User: The target is a ParB/Sulfiredoxin domain-containing protein from Microbacteriaceae: MLWHPDPAAHDYDAAASYLALTIRAKDARRIADRLRAAKSTSFKAKDILRASALPLLPRDNPDVAKQLGRIAVGEPLSPCLIVRGDLAGGRPAQIADGYHRVCASNYIDEDADIPVRIVGL

The starting nanobody, numbered sequentially rather than by an antibody scheme, is: QVQLVESGGGLVQAGDSLRLSCAASGLTFSTANSGWFRQAPGREREFVASIDRSGKTLYGTDSVKGRFAISRDNAKNTMYLQMNSLKPEDTAVYYCAAAVFYSPYSAKQYWGQGTQVTVSS

Predicted complex (target, then binder):
């Protein structure tokens, strides 16, 4: 699997839009700005899904299938954007952008290192 | 010069089988990721199946996975797509594709010219 070194500019806007469904829009924008400034790191596909309490979407999901096709022909994927969970508070991690890419990567190798940017809430 | 040449397409009836072949010259499938894509008129090209360098297979949907089987013959440098229980919705131009990795971060894509598969009801 190939990965771009940095998320695309529009990925941060997608992340803010996603987060704005659950937190105030101003706070969602602030988190997206912090993600833009965050260092890159990596986590395993299986660990991201488990920490987010999200299912592995089936490969016939149109967006997962699209990512599988990109992987098959060596088209780079964009790194994922994650909001760190709160174990003590029972809040799972949030995949603010890249859920379908995490699912596709898991089908390739559940231990695949997925490049991410991650910040707290 | 890399060439991918598809063969085996044609007009068949629903329920029939076809086997597509992709012969390669100028690249070696055992060292590439390779796969099949299809495009119906007025639709985006979609991922059908792939086989990676280690021989691991992926399918774009569960319907395809249950009916189609991708394989590779390294001695003949040929990739195959066995298509069973064909349905009218499988009607498309089928493309062979390969990705040759030059680094952990880059690949070059190669595409065949396509072979028509038409499934009549």
């Amino acid at each position: 699997m190939l990965w771009h070194p940095d998320p695309a500019a529009h990925d941060y806007d997608a992340a803010a839009s996603y987060l704005a469904l659950t937190i105030r829009a101003k706070d969602a924008r602030r988190i997206a700005d912090r993600l833009r400034a965050a260092k890159s790191t990596s986590f395993k596909a299986k660990d991201i899904l488990r920490a987010s309490a999200l299912p592995l979407l089936p490969r016939d999901n149109p967006d997962v299938a699209k990512q599988l096709g990109r992987i098959a022909v060596g088209e780079p994927l964009s790194p994922c954007l994650i909001v760190r969970g709160d174990l003590a508070g029972g809040r799972p991690a949030q995949i603010a952008d890249g859920y379908h890419r995490v699912c596709a990567s898991n089908y390739i190798d559940e231990d695949a290192d997925i490049p991410v940017r991650i910040v707290g809430l | 010069q890399v060439q991918l040449v598809e063969s085996g397409g044609g007009l068949v009836q629903a329920g029939d089988s076809l086997r597509l072949s992709c012969a390669a010259s100028g690249l070696t499938f055992s060292t590439a990721n390779s796969g099949w894509f299809r495009q119906a008129p007025g639709r985006e090209r979609e991922f059908v199946a792939s086989i990676d360098r280690s021989g691991k297979t992926l399918y774009g949907t569960d319907s395809v996975k249950g009916r189609f089987a991708i394989s590779r013959d390294n001695a003949k440098n040929t990739m195959y797509l066995q298509m069973n229980s064909l349905k009218p919705e499988d009607t498309a131009v089928y493309y062979c594709a390969a990705a040759v990795f030059y680094s952990p971060y880059s690949a070059k894509q190669y595409w065949g010219q396509g072979t028509q598969v038409t499934v009549s009801s």

How does it sit?

Reply: All structures and binding outcomes here are computed predictions, not measurements. The binder's framework residues F37 and F47 cover a target helix at L68, G69, A72 and V73. In CDR2, L58 rests on target L68 and I108, and K56 hydrogen-bonds to the I108 backbone. In CDR3, A99 and Q109 meet target V73, while F101 reaches target L2 and G74.

User: Does the Q109W variant hold onto the target as well as the start?

Reply: No, its predicted hold is far weaker. Binder Q109 lies against target V73, and with tryptophan there is no reliable pose. A rigid double ring may be too bulky for this spot.

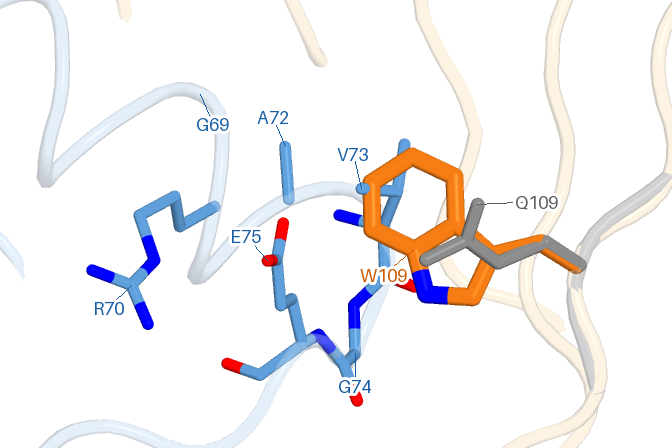
Q109W on the earlier pose near target V73 and E75, with the old side chain gray, the new one orange and target residues blue. These views use one predicted model apiece and draw its polar contacts as dashes; the discussion ignores those that don't recur across predictions.

User: Give me a call on A107Y: keep, cut or indifferent?

Reply: Cut; predicted binding worsens sharply. Binder A107 only grazes target L2 and G74, and the variant finds no convincing placement. Light contact need not mean room for a ring.

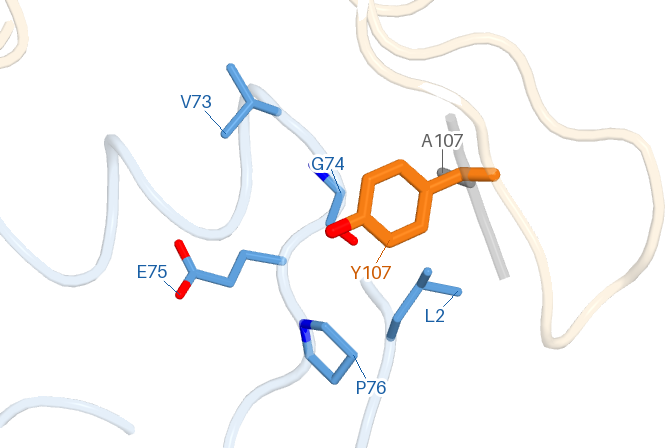
A107Y on the earlier pose, near target L2 and G74.

User: True or false: with L58K/Y59N, the binder no longer binds as well as the current lead.

Reply: True, it is predicted to bind far less well. Binder L58 sits on target L68 and I108, while Y59 skims target R59 and L68. The variant has no dependable pose. Lysine plausibly suits that greasy patch poorly, especially near an arginine, though it is not tested alone.

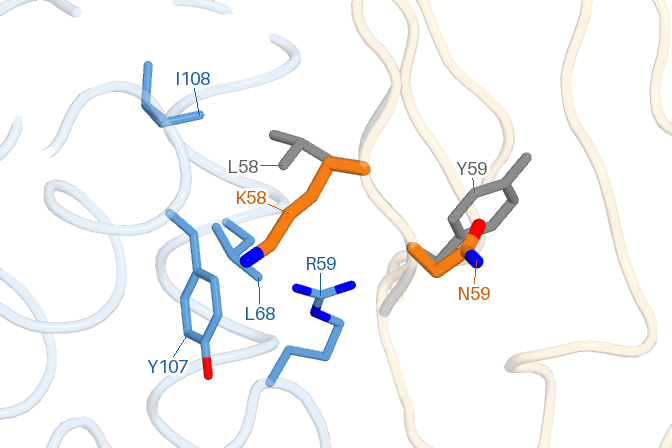
L58K/Y59N on the earlier pose, with target R59, L68 and I108.

User: Pick the word for A99L/F101D binding: stronger or weaker?

Reply: Much weaker, by prediction. Binder A99 contacts target V73 and F101 contacts target L2 and G74, but the variant does not settle anywhere. Leucine could crowd the valine, or aspartate could spoil a nonpolar contact.

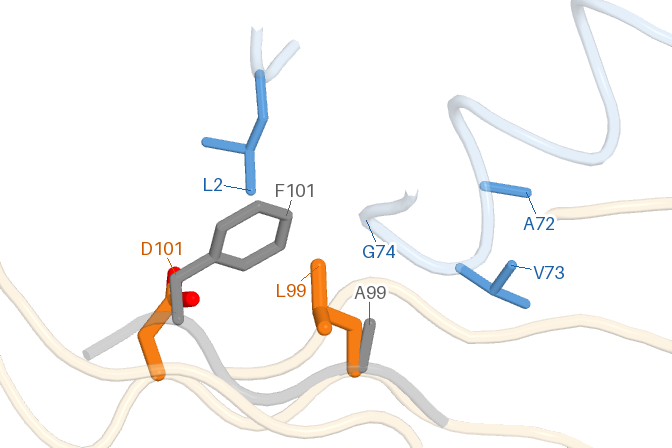
A99L/F101D on the earlier pose, with target L2, V73 and G74.

User: Is S50R/F101M a stronger binder?

Reply: No, it is predicted to be far weaker, and its placement is uncertain. Binder S50 just brushes target A72, so arginine would put a long, charged chain against a nonpolar surface. Methionine also removes the F101 ring from target L2 and G74. Either could be responsible.

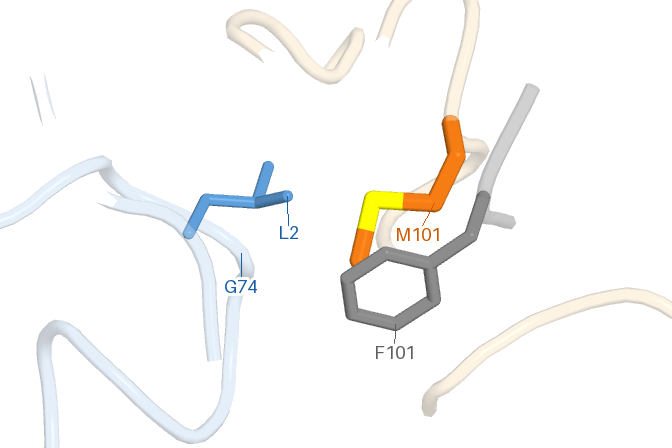
F101M beside target L2 and G74.

User: Does S50L/Y59N keep its hold on the target?

Reply: Yes, and the predicted hold is better, so it becomes the current lead. Where serine hardly reaches target A72, binder L50 presses on both A72 and I108. Binder N59 loses tyrosine's faint touch on target L68, and L58 gains contact with target R59. Leucine filling a hydrophobic gap is the likely explanation, although the mutations arrive together. This also casts suspicion on lysine in L58K/Y59N.

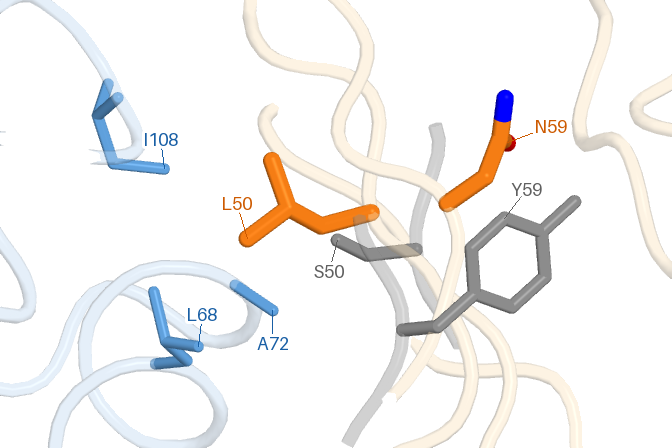
S50L/Y59N with target L68, A72 and I108.

User: Keep, cut or indifferent on L50M/Q109L?

Reply: Cut; computed binding falls steeply, with no trustworthy pose. In the lead, binder Q109 rests on target V73 and hydrogen-bonds to target E75, a bond leucine's side chain cannot make. Methionine may also fit target A72 and I108 less snugly than branched L50.

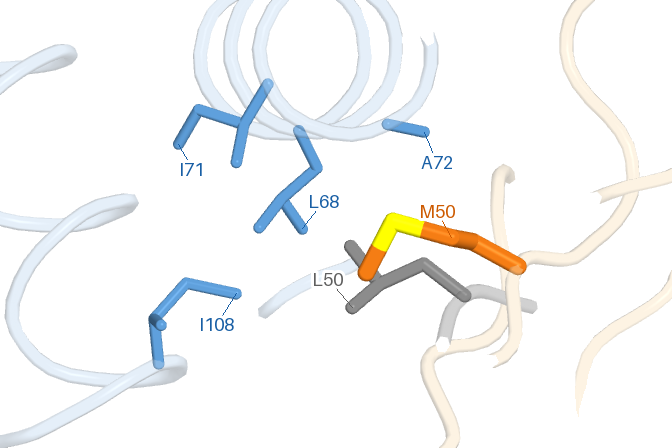
L50M among target L68, A72 and I108.

User: True or false: A99L/P104N binds less well than the current lead.

Reply: True, far less well in the prediction, and no clear pose emerges. Binder A99 already meets target V73, so leucine may overfill the space. Binder P104 scarcely touches target L2, but losing proline could loosen CDR3.

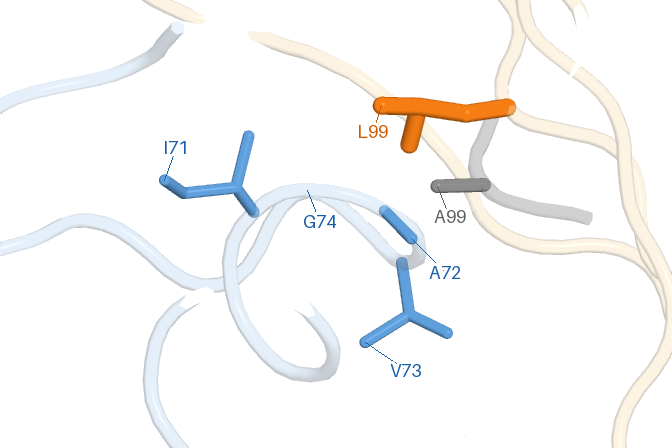
A99L near target A72 and V73.

User: Stronger or weaker for L50M/A99L?

Reply: Far weaker, as modelled, with no secure placement. This alters the binder's contacts with target A72 and I108 at position 50 and with target V73 at 99. Both mutations preserve hydrophobicity, so shape seems to matter, but their effects cannot be separated.

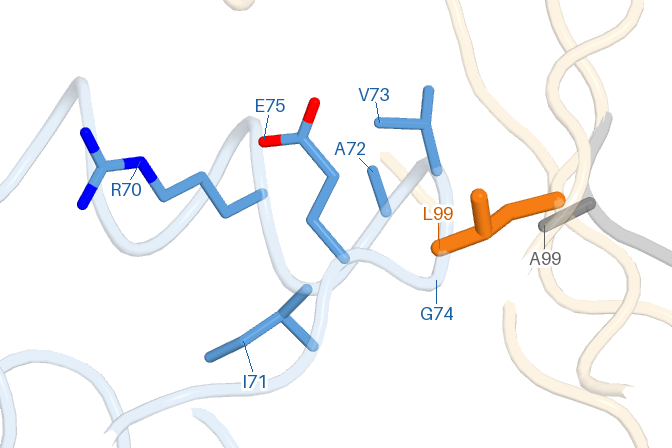
A99L on the earlier pose, near target A72 and V73.

User: Is L50R/P104R a stronger binder?

Reply: No, it is expected to be much weaker, and it lacks a reliable pose. Arginine replaces the binder leucine lying against target A72 and I108, where burying a charge is probably costly. The second arginine replaces a proline that only skims target L2 but may shape the loop.

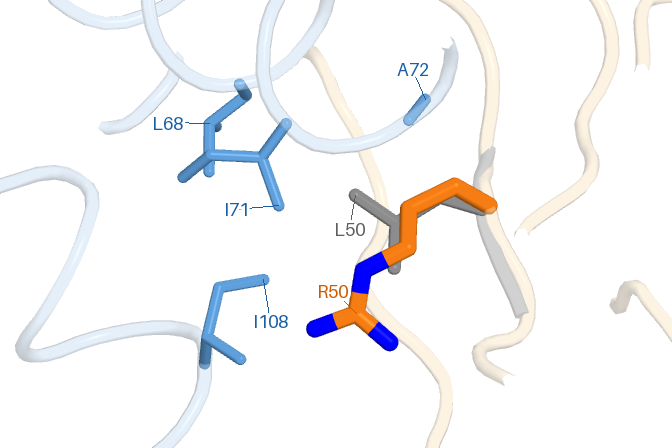
L50R on the earlier pose, with target L68, A72 and I108.

User: Does Y105K/S106E hold on as well as the current lead?

Reply: Yes, and even better by prediction, so both mutations carry forward. Binder Y105 grazes target L2, W3 and P76, and S106 grazes L2; their replacements only brush L2. Elsewhere, binder F47 gains target A65 and L50 gains target L68, while L58 loses target L68 and A107 loses target G74. Charged residues may suit this fringe, but their own contacts do not explain the gain.

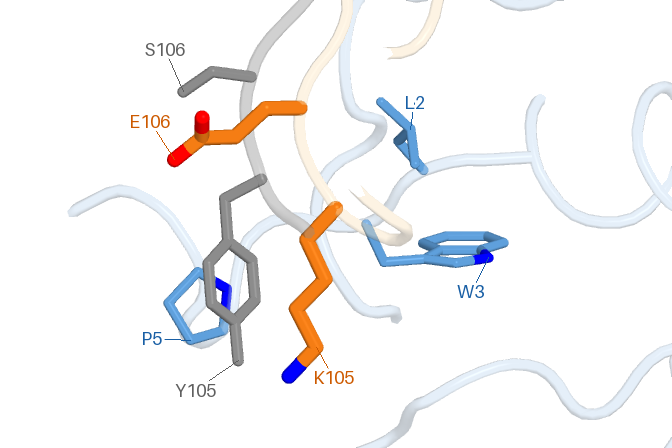
Y105K/S106E near target L2, W3 and P5.

User: What is the call on L50G/P104M?

Reply: Cut; predicted binding is far worse. Binder L50 spans target L68, A72 and I108, whereas glycine makes no lasting contact. M104, like proline, only grazes target L2. Binder F47 loses target A65 and L58 loses target Y107, though F101 gains target G74. An emptied hydrophobic patch is the probable cause, with the proline's loss a possible contributor.

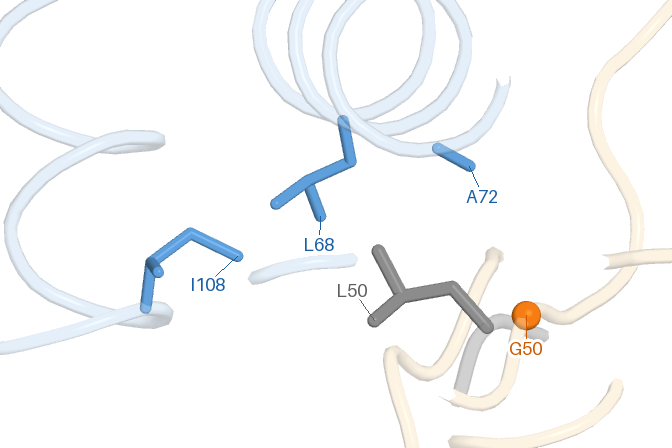
L50G facing target L68, A72 and I108.

User: True or false: L58V binds less well than the current lead.

Reply: False; it is predicted to bind better and becomes the lead. At binder position 58, leucine contacts target Y107 and I108, while valine contacts target R59, L68 and Y107. Binder F37 also gains target A72, and K56 forms a salt bridge with target D109. This single mutation earns the credit, perhaps because a shorter hydrophobic side chain lets the surfaces settle together.

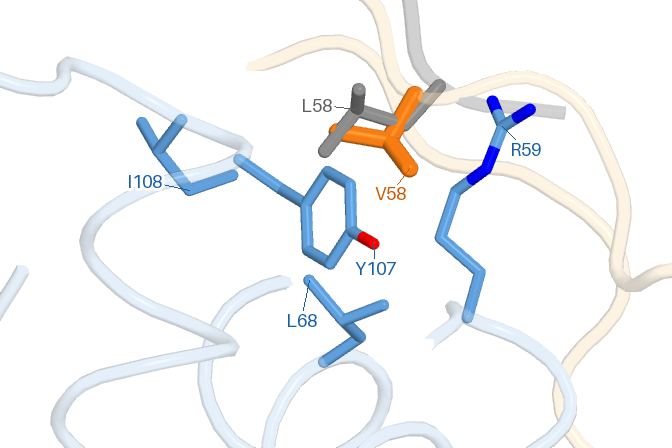
L58V among target R59, L68, Y107 and I108.

User: Stronger or weaker with D52N?

Reply: Neither; predicted binding is about equal, so the lead stays. Both residues only brush target I108. The salt bridge from binder K56 to target D109 disappears, which suggests it contributes little.

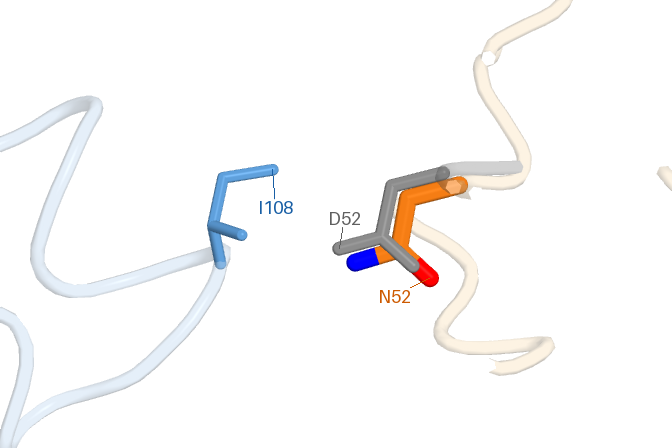
D52N beside target I108.

User: Is S34G/D52N a stronger binder?

Reply: Yes, it is predicted to be stronger, and it becomes the lead. Binder positions 34 and 52 still only skim target A72 and I108, respectively. Binder N33 stops packing against target A72, and the K56 salt bridge goes again. Since D52N alone is neutral, S34G appears responsible, at least alongside N52. Glycine may give the loop room to adjust, but the contacts show no clear reason.

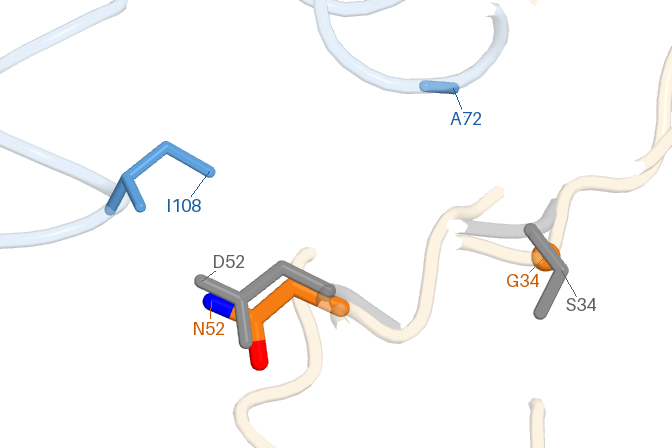
S34G/D52N near target A72 and I108.

User: Does V58L/N59Y hold on as well as the current lead?

Reply: No, its predicted hold is weaker. Restoring these starting residues moves binder position 58 from target R59, L68 and Y107 to Y107 and I108, while Y59 touches the target only lightly. Hydrogen bonds to the backbone at target I108 and D60 appear, but binder F37 loses target A72, F47 loses target A65, and Q109 loses its bond to target E75. Binder K65 also nears the like-charged target R59. This fits the earlier preference for valine.

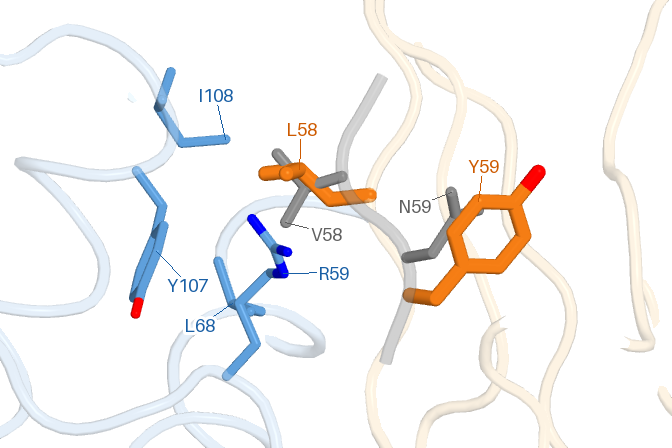
V58L/N59Y with target R59, L68, Y107 and I108.

User: Keep, cut or indifferent on L50F/N52R?

Reply: Cut; modelled binding drops greatly. Binder F50 retains target A72 and I108 but loses L68. R52 goes beyond asparagine's light touch, lying against target I108 and bonding to its backbone. Despite a few such gains, binder N33 loses its hydrogen bond to the target I71 backbone, F37 loses target A72, and F47 loses target A65. The larger side chains may prop the interface open.

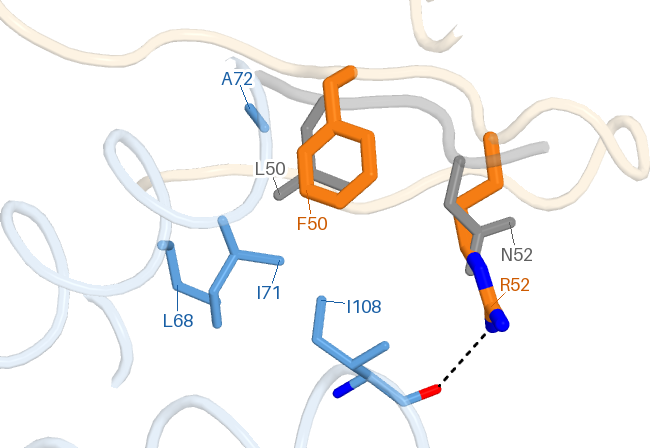
L50F/N52R with target L68, A72 and I108.

User: True or false: G34M/K56Y binds less well than the current lead.

Reply: True, it is predicted to bind far less well. Binder G34 lies just beside target A72 and K56 rests on target I108, but neither replacement keeps a stable contact. The binder shifts, and N33, F37 and F47 lose the same contacts as with L50F/N52R. Added bulk at either position may displace it.

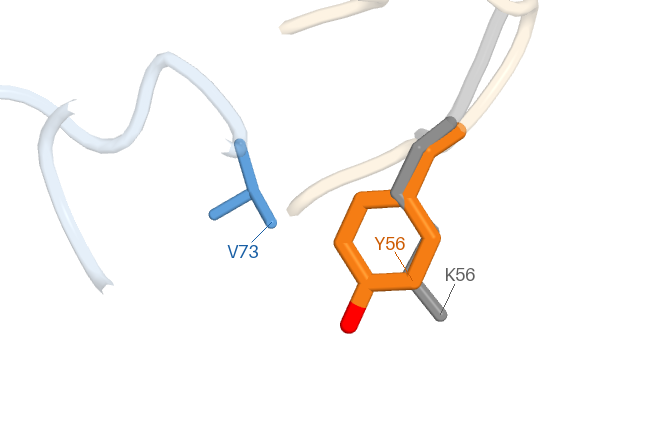
K56Y with target V73, the old binder laid onto the new pose.

User: Which design comes out best, and what does this target want?

Reply: The best carries S34G/S50L/D52N/L58V/Y59N/Y105K/S106E. It is predicted to bind far better than the start, with a confidently modelled interface.

Its sequence is: QVQLVESGGGLVQAGDSLRLSCAASGLTFSTANGGWFRQAPGREREFVALINRSGKTVNGTDSVKGRFAISRDNAKNTMYLQMNSLKPEDTAVYYCAAAVFYSPKEAKQYWGQGTQVTVSS

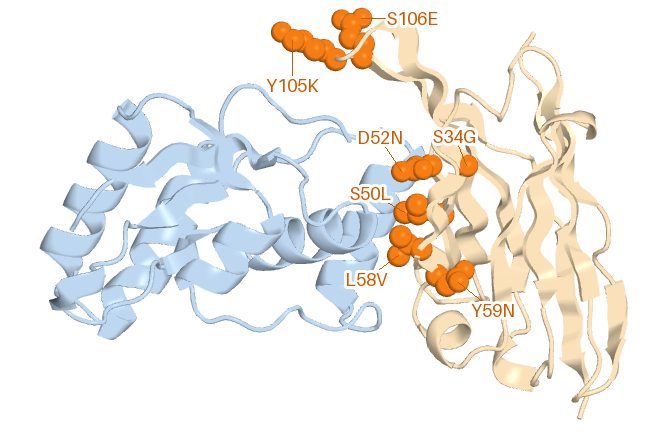
The final complex, with the target pale blue, the binder pale orange and side chains that differ from the start as orange spheres.

The predictions favor a closely fitted hydrophobic face over the target helix from A65 to V73 and the neighboring Y107 and I108. Binder F37 and F47 supply aromatic cover, though neither is varied. Position 50 does best with leucine, bridging target L68, A72 and I108, and position 58 with the shorter valine. Binder A99, Q109 and W111 surround target V73, F101 covers target L2, and K56 and T61 meet target I108 and D60. Hydrogen bonds from binder N33 to the target I71 backbone and from Q109 to target E75 complete the interface.

The predictions also favor small residues at binder positions 34, 99 and 107 and glutamine at 109, and they accept charge at the peripheral 105 and 106. They argue against charge at 50, 58 or 101, emptying or enlarging position 50, and replacing P104, though these warnings come from paired mutations. Above all, they disfavor adding bulk or extra hydrogen bonds at the expense of the fit along the helix.